The target is a DUF7734 domain-containing protein from Cyanophyceae, possibly a single domain of the full protein. The starting design is a 126-residue nanobody that has no well-defined position on it. All structures and binding outcomes here come from computation, not measurement.

Target sequence: MTNLPSLAARLENYTLKYPQEILLVHTLIDGEEDMVLVFKGFSSSLIRPTAYDPEVPVLPETAVVTSIDQLKSPYQPQSPQYIAQNISLESFIAKITALGL

Starting nanobody: QVQLQESGGGLVQAGGSLRLSCAASGNIFGIESTGWYRQAPGKERELVASITRRGRLDYADSVKGRFTISRDNAKNTVYLQMNSLKPEDTAVYYCAAPVLERDSSGYPTGELKEYWGQGTQVTVSS

Predicted starting complex, target first:
Amino acid sequence: MTNLPSLAARLENYTLKYPQEILLVHTLIDGEEDMVLVFKGFSSSLIRPTAYDPEVPVLPETAVVTSIDQLKSPYQPQSPQYIAQNISLESFIAKITALGL
Amino acid sequence: QVQLQESGGGLVQAGGSLRLSCAASGNIFGIESTGWYRQAPGKERELVASITRRGRLDYADSVKGRFTISRDNAKNTVYLQMNSLKPEDTAVYYCAAPVLERDSSGYPTGELKEYWGQGTQVTVSS
Repeated sequence: MTNLPSLAARLENYTLKYPQEILLVHTLIDGEEDMVLVFKGFSSSLIRPTAYDPEVPVLPETAVVTSIDQLKSPYQPQSPQYIAQNISLESFIAKITALGL
Repeated sequence: QVQLQESGGGLVQAGGSLRLSCAASGNIFGIESTGWYRQAPGKERELVASITRRGRLDYADSVKGRFTISRDNAKNTVYLQMNSLKPEDTAVYYCAAPVLERDSSGYPTGELKEYWGQGTQVTVSS
């Protein structure tokens, strides 16, 4: 039986494969809204402070992903260069699965 | 701001080794990953290896088994150990770090920026 990588790892792998793209992951973590930027193989919260413990994931498995945006790099918050907006988690997972990610 | 400084480049014969260093200074709290890139004349810059704050490593297929990326947190320095060098490894090597600007408590304060060093030449003779 083959185990799939975590959601966070799969999203990070996508941005390693396509380093010209950025993912903006809209999520609820412990009932609170957050936005997680995924870029070139790493994740960083746009709202929460960085955790000191490196074993604490930025996008934990308990997170409820509400949508994903795809953007062109570089990230320009005042003029975002969207490739696609408001992608459901299900749709994005289907996309990356089809790409072998 | 973040400053990145590469060192350790040079001329080496095929089969030899070099160790590159990327020292980071300034407001380093926002560094989430550091990558080594290379650019040969007339070619596009390509990712060679990267290491994240959490320790995740990635390598280009062309260097797997020959190059090792590592980090010394006490010195804020990322290393690229390059073994079994080939003439096709000849390039200018750059370190780069994407940074979401943060304060000393780790809270985001700014934009995502990408910082680059000035590059160090690696030349592998046959």

Nanobody residues are numbered sequentially along the chain, not by an antibody scheme, and CDR1, CDR2 and CDR3 are its binding loops. Each variant is built on and compared with the baseline, the best design so far, which at first is the starting design.

True or false: with L to I at position 112, in CDR3, the binder is predicted to bind less well than the baseline.

Prediction: False; it binds about as well. L112 has no reliable contacts to compare, while I112 lies against the target's L37, F39 and Y75. That hydrophobic patch is a reasonable home for either isomer, but the swap brings no clear gain, and L112 stays.

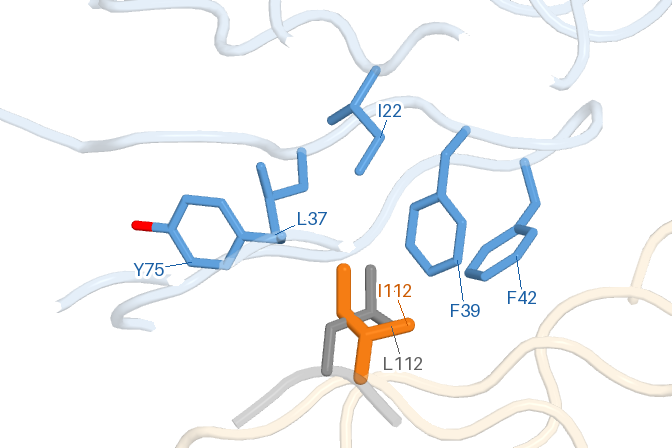
L to I at position 112 near target I22, L37, F39, F42 and Y75, with the old side chain gray, the new one orange and target residues blue. Only one of the repeated predictions is pictured each time, with dashes for its possible hydrogen bonds; the text counts only contacts that most of the models share.

True or false: relative to the baseline, D to E at position 58, in CDR2, would favor binding in the model.

Prediction: False; binding is essentially unaffected. The substitution keeps the negative charge and lengthens the side chain by one carbon. The binder's placement is uncertain with either residue, and D58 is retained.

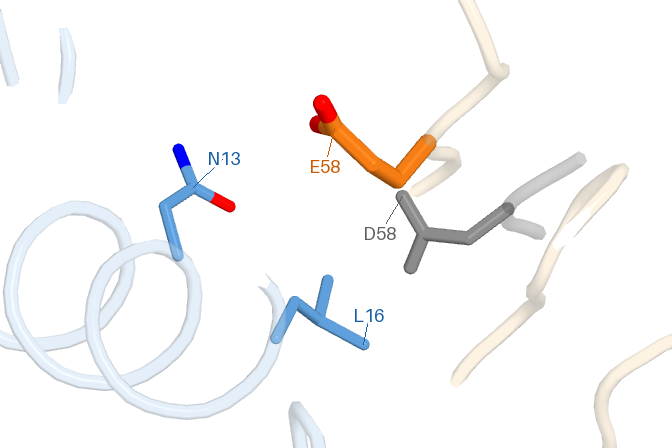
D to E at position 58, with target N13 and L16.

Is R to L at position 102, in CDR3, expected to weaken or strengthen the binder's grip?

Prediction: It weakens it. Leucine gives up arginine's charge, reach and hydrogen-bond donors. Neither design settles into a definite position, so contacts cannot explain the drop. R102 stays.

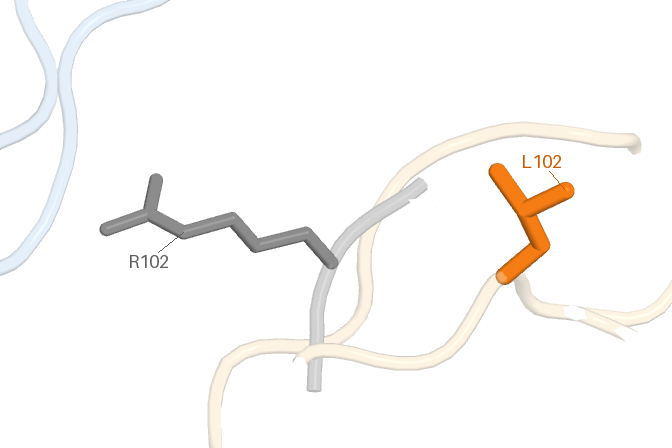
R to L at position 102, with the old binder laid onto the new pose and no target residue close enough to draw.

True or false: with R to L at position 56, in CDR2, the modelled binder no longer binds as well as the baseline.

Prediction: False; it binds better. The binder now takes up a defined position, with L56 resting on the target's helix residue L16 and loop residue G41. A compact hydrophobic side chain probably suits this spot better than a long, charged one, since it can cover the leucine and approach the glycine closely. L56 enters the baseline.

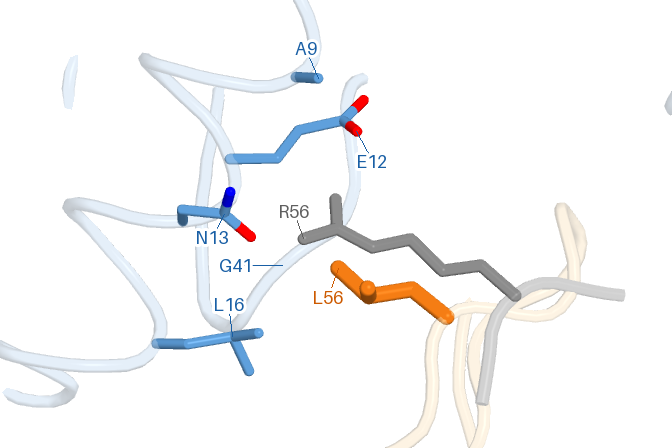
R to L at position 56, with target A9, E12, N13, L16 and G41.

True or false: S to W at position 33, in CDR1, would improve predicted binding over the baseline.

Prediction: False; it would disfavor binding. S33 only grazes the target's F42, whereas W33 packs against K40 and F42 and hydrogen-bonds to the K40 backbone. However, the binder's L56 loses its contact with G41. In this setting, fitting the large ring may cost more in neighboring packing than it returns. S33 is kept.

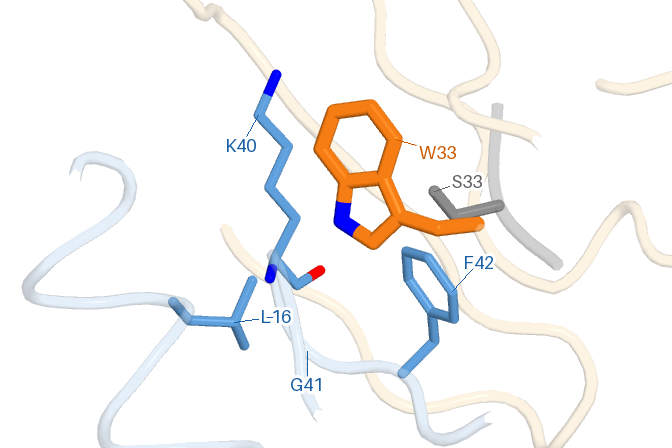
S to W at position 33, with target L16, K40, G41 and F42.

Does R to E at position 102 loosen or tighten the computed grip on the target?

Prediction: It loosens it greatly. In the baseline, R102 hydrogen-bonds to the target's S44 and T50 and to the backbone of S45 and R48, and also packs against T50. With glutamate, the binder has no dependable placement. Backbone carbonyls need hydrogen-bond donors, which arginine supplies and a carboxylate does not, and this likely accounts for the loss. R102 remains.

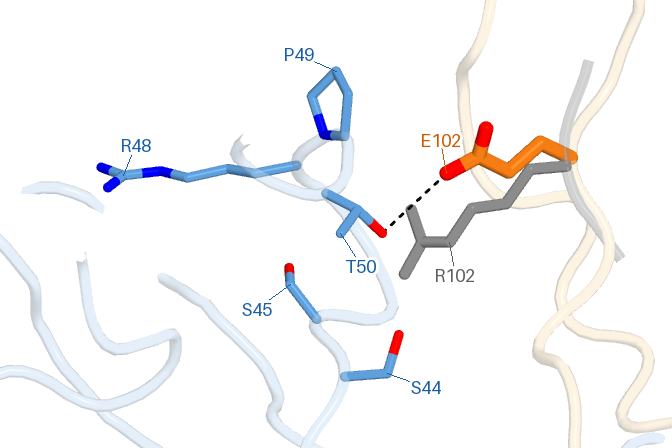
R to E at position 102, with target S44, S45, R48, P49 and T50.

True or false: with S to W at position 33 and E to Y at position 114, in CDR3, predicted binding falls below the baseline.

Prediction: True, and by a wide margin. The pair removes the salt bridge from the binder's E114 to the target's K40 and puts a bulky ring where S33 brushes F42. No clear pose survives. The drop exceeds that with W33 alone, suggesting that tyrosine is a poor trade for the salt bridge in this combination. Neither substitution is adopted.

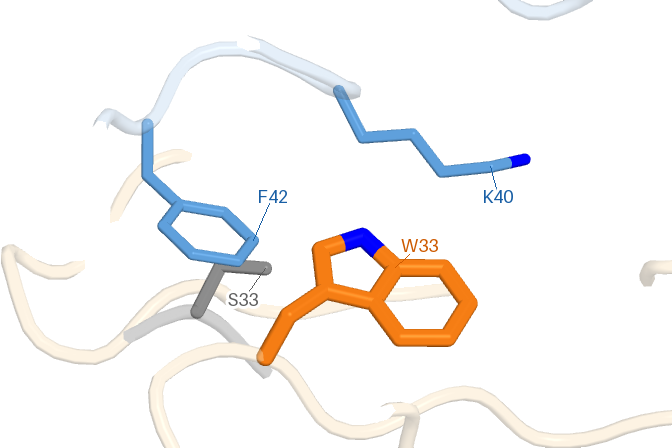
S to W at position 33, with target K40 and F42.

True or false: relative to the baseline, R to F at position 102 is expected to favor binding.

Prediction: False; it strongly disfavors binding. Phenylalanine is large, but its ring cannot reproduce arginine's hydrogen bonds along the target's S44 to T50 stretch, and the binder's position becomes uncertain. Bulk alone seems insufficient at this polar site, so R102 stays.

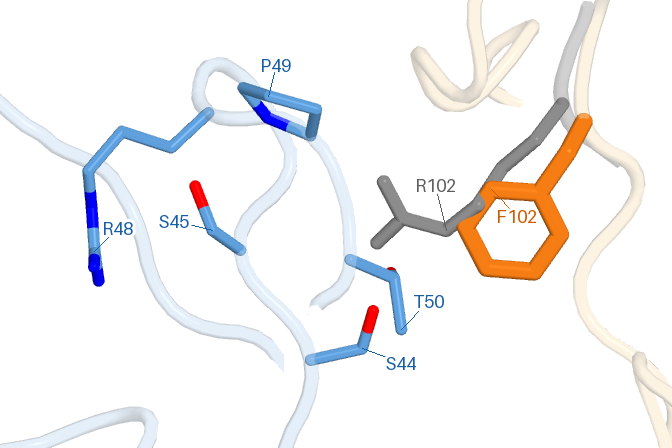
R to F at position 102, with target S44, S45, R48, P49 and T50.

Would S to R at position 33 weaken or strengthen the modelled hold on the target?

Prediction: It weakens it. Where serine just touches F42, arginine forms a salt bridge with the target's E12, packs on G41 and hydrogen-bonds to its backbone. The binder's L100, L112 and E114 also gain packing against S44, F42 and K40, respectively. But its T52 leaves G41, and L56 leaves both L16 and G41. The displaced CDR2 packing appears to be worth more than the new contacts, and the baseline is unchanged.

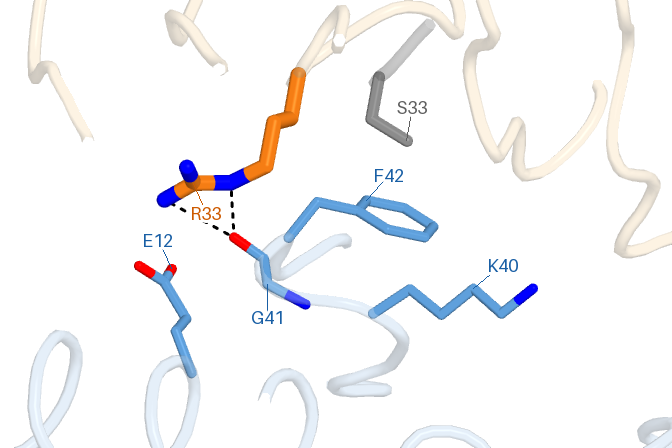
S to R at position 33, with target E12, K40, G41 and F42.

True or false: with D to N at position 58 and P to G at position 98, in CDR3, the binder is computed to bind less well than the baseline.

Prediction: True, much less well. In the baseline, D58 lies against the target's L16, and P98 against its strand residues F39 and F42. The variant has no settled pose. Glycine removes a nonpolar ring and loosens the backbone, while asparagine removes a charge; either could contribute. Both substitutions are dropped.

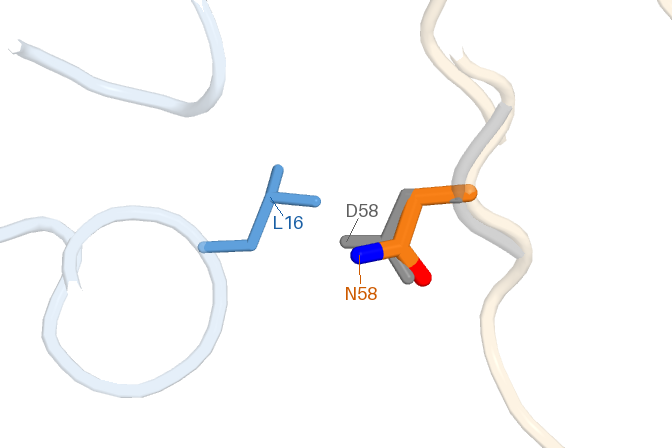
D to N at position 58 beside target L16, with the variant laid onto the earlier design's pose.

True or false: F to S at position 29, in CDR1, together with S to W at position 105, in CDR3, would favor predicted binding.

Prediction: False; the pair disfavors it. The binder's F29 packs against the target's Y52, and S105 lightly meets P49. After the changes, the binder cannot be placed reliably. Losing the aromatic contact or crowding the P49 loop could be responsible, but the effects cannot be separated. F29 and S105 stay.

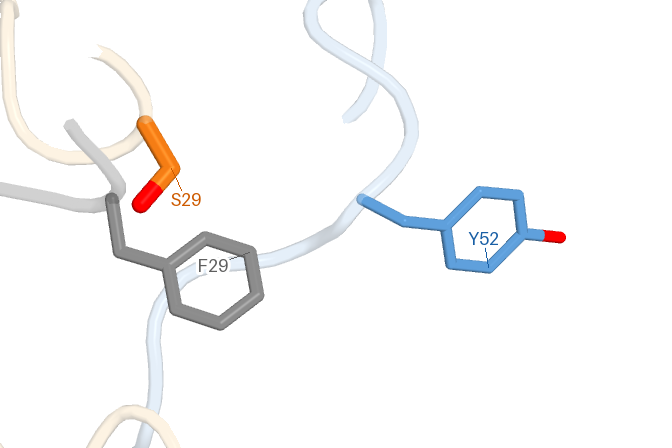
F to S at position 29, with target Y52.

Do P to L at position 98 and E to Y at position 114 together weaken or strengthen the predicted grip?

Prediction: They strengthen it greatly. L98 packs against the target's F39 and F42, as proline does, and Y114 replaces the salt bridge to K40 with a hydrogen bond. The partners are unchanged, so the contacts alone do not explain so large a gain. Leucine may fit the aromatic pair more closely or free the CDR3 backbone, though this comparison cannot divide the credit. Both substitutions join L56 in the baseline.

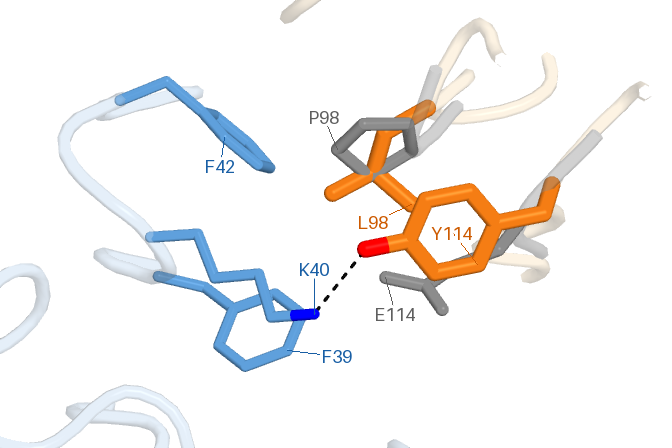
P to L at position 98 and E to Y at position 114, with target F39, K40 and F42.

True or false: with E to Y at position 32, in CDR1, and R to Q at position 102, the binder is expected to bind less well than the baseline.

Prediction: True, far less well. E32 packs on the target's F42 and hydrogen-bonds to S44, while Y32 makes no lasting contact. Q102 trades arginine's bonds to S44 and the R48 backbone for a bond to the T50 backbone and packing on Y52.

The whole binder shifts: its R53 forms a salt bridge with the target's E12, and R54 packs on A9 and E12, but T52 loses G41 and F42, and L56 loses G41. Giving up the anchors at S44 may let the binder slide, though neither substitution can be singled out. Neither is kept.

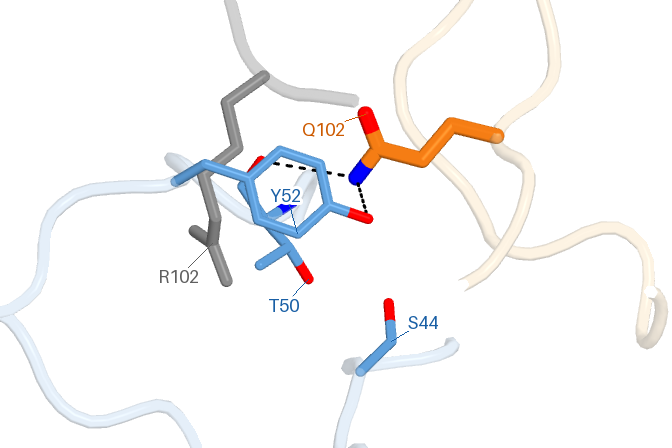
R to Q at position 102, with target S44, T50 and Y52 and the old binder laid onto the new pose.

True or false: relative to the baseline, G to D at position 110 plus Y to R at position 114, both in CDR3, would favor modelled binding.

Prediction: False; they sharply disfavor it. G110 skims the target's Y75 and P77, and Y114 hydrogen-bonds to K40. The variant lacks a well-defined pose. Aspartate may crowd a spot that suits glycine, and arginine may repel the target's lysine, but these are untested separately. The baseline stands.

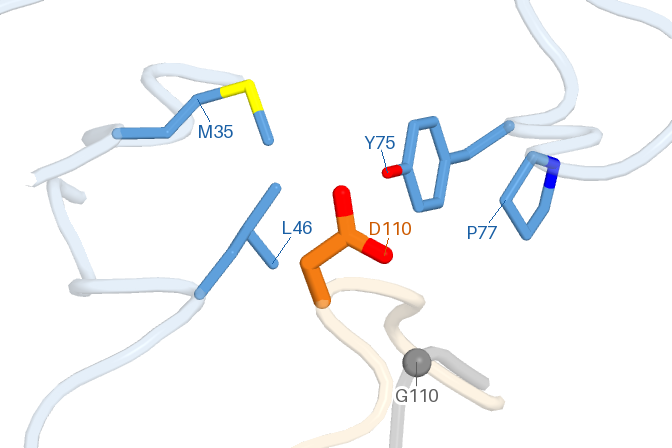
G to D at position 110 near target M35, L46, Y75 and P77, with the variant laid onto the earlier design's pose.

Is the grip predicted to weaken or strengthen with R to D at position 102?

Prediction: It weakens greatly. Arginine's bonds to the target's S44 and R48 backbone and its packing on T50 give way to an uncertain placement. Aspartate is short and cannot donate hydrogen bonds. Like the other replacements here, it points to a need for arginine's reach and multiple donors. R102 is retained.

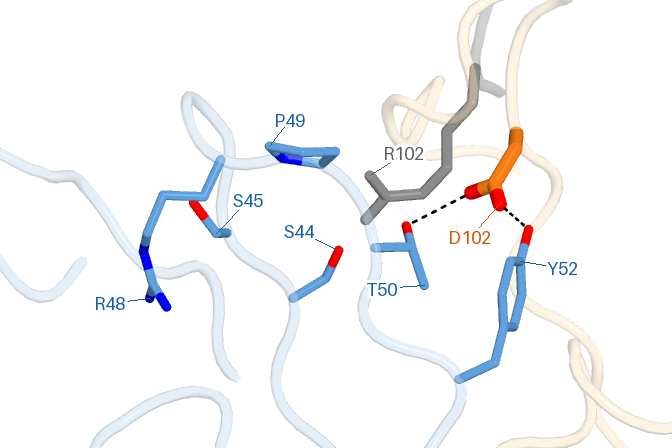
R to D at position 102, with target S44, S45, R48, P49, T50 and Y52.

True or false: with T to N at position 52, in CDR2, computed binding is poorer than the baseline's.

Prediction: True, much poorer. The binder's T52 nestles against the target's G41 and F42, and with asparagine no reliable pose is found. Threonine's branched shape and methyl group probably fit this surface better than a longer, more polar amide. T52 stays.

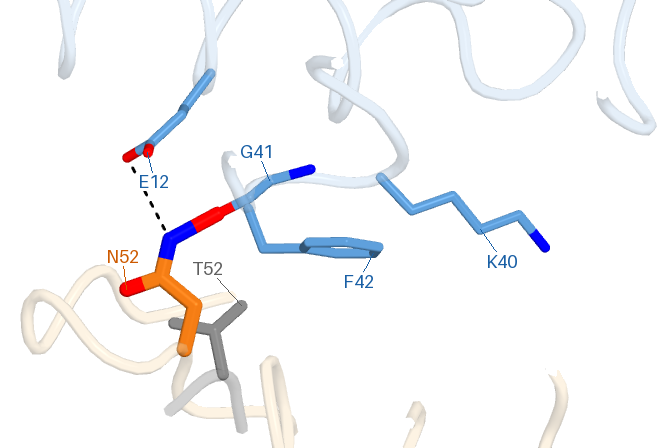
T to N at position 52, with target E12, K40, G41 and F42.

True or false: on the baseline carrying L98 and Y114, S to W at position 33 would favor predicted binding.

Prediction: True. S33 has no steady contact here, whereas W33 packs against the target's K40 and F42. The binder's E32, L98 and E111 gain packing on S44, K40 and P77, respectively, although Y114 loses its hydrogen bond to K40. This time L56 keeps G41, suggesting that the ring fits without disturbing CDR2.

This variant differs from the poorly performing W33 and Y114 combination only by having leucine instead of proline at position 98, so L98 makes the difference in that setting. W33 is carried forward.

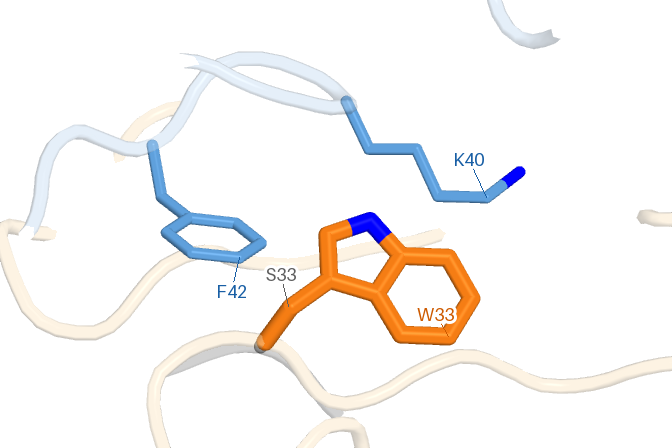
S to W at position 33, with target K40 and F42.

That variant is the best overall. It carries W33, L56, L98 and Y114, has a confidently modelled interface, and is predicted to bind far better than the starting design.

Final nanobody: QVQLQESGGGLVQAGGSLRLSCAASGNIFGIEWTGWYRQAPGKERELVASITRRGLLDYADSVKGRFTISRDNAKNTVYLQMNSLKPEDTAVYYCAALVLERDSSGYPTGELKYYWGQGTQVTVSS

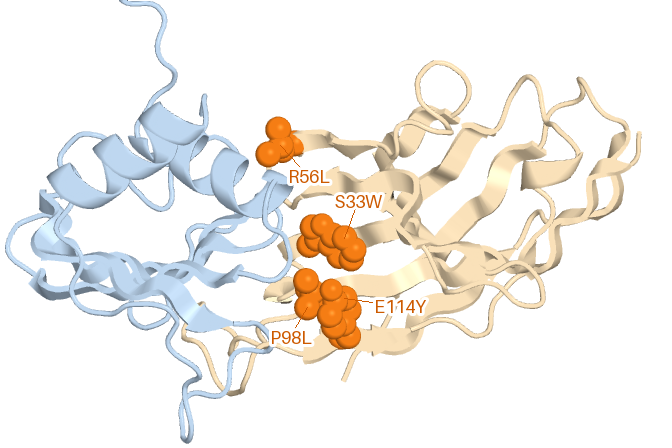
The final complex, with the target pale blue, the binder pale orange and side chains that differ from the start as orange spheres.

The predictions favor a binder that covers the target's L37, F39 and F42 and the adjoining K40 and G41 with largely nonpolar side chains. Leucines at binder positions 98 and 112 and threonine at 52 do this, joined by tryptophan at 33, which helps only in the design with L98 and Y114. At the target's helix, they favor leucine at binder position 56 against L16, with D58 alongside and R54 forming a salt bridge to E12.

Along the target's S44 to T50 stretch, the predictions favor hydrogen bonding, above all from arginine at binder position 102, accompanied by E32 at S44 and the G106 backbone at T50. The binder's L100, Y107 and P108 cover the same stretch at L46, I47 and P49, while F29 meets the target's Y52 and E111 meets P77, though the individual worth of these contacts is not established.

The predictions argue against acidic or hydrophobic replacements for R102, asparagine at position 52, and added contacts that come at the price of pulling CDR2 off the target's G41 and L16.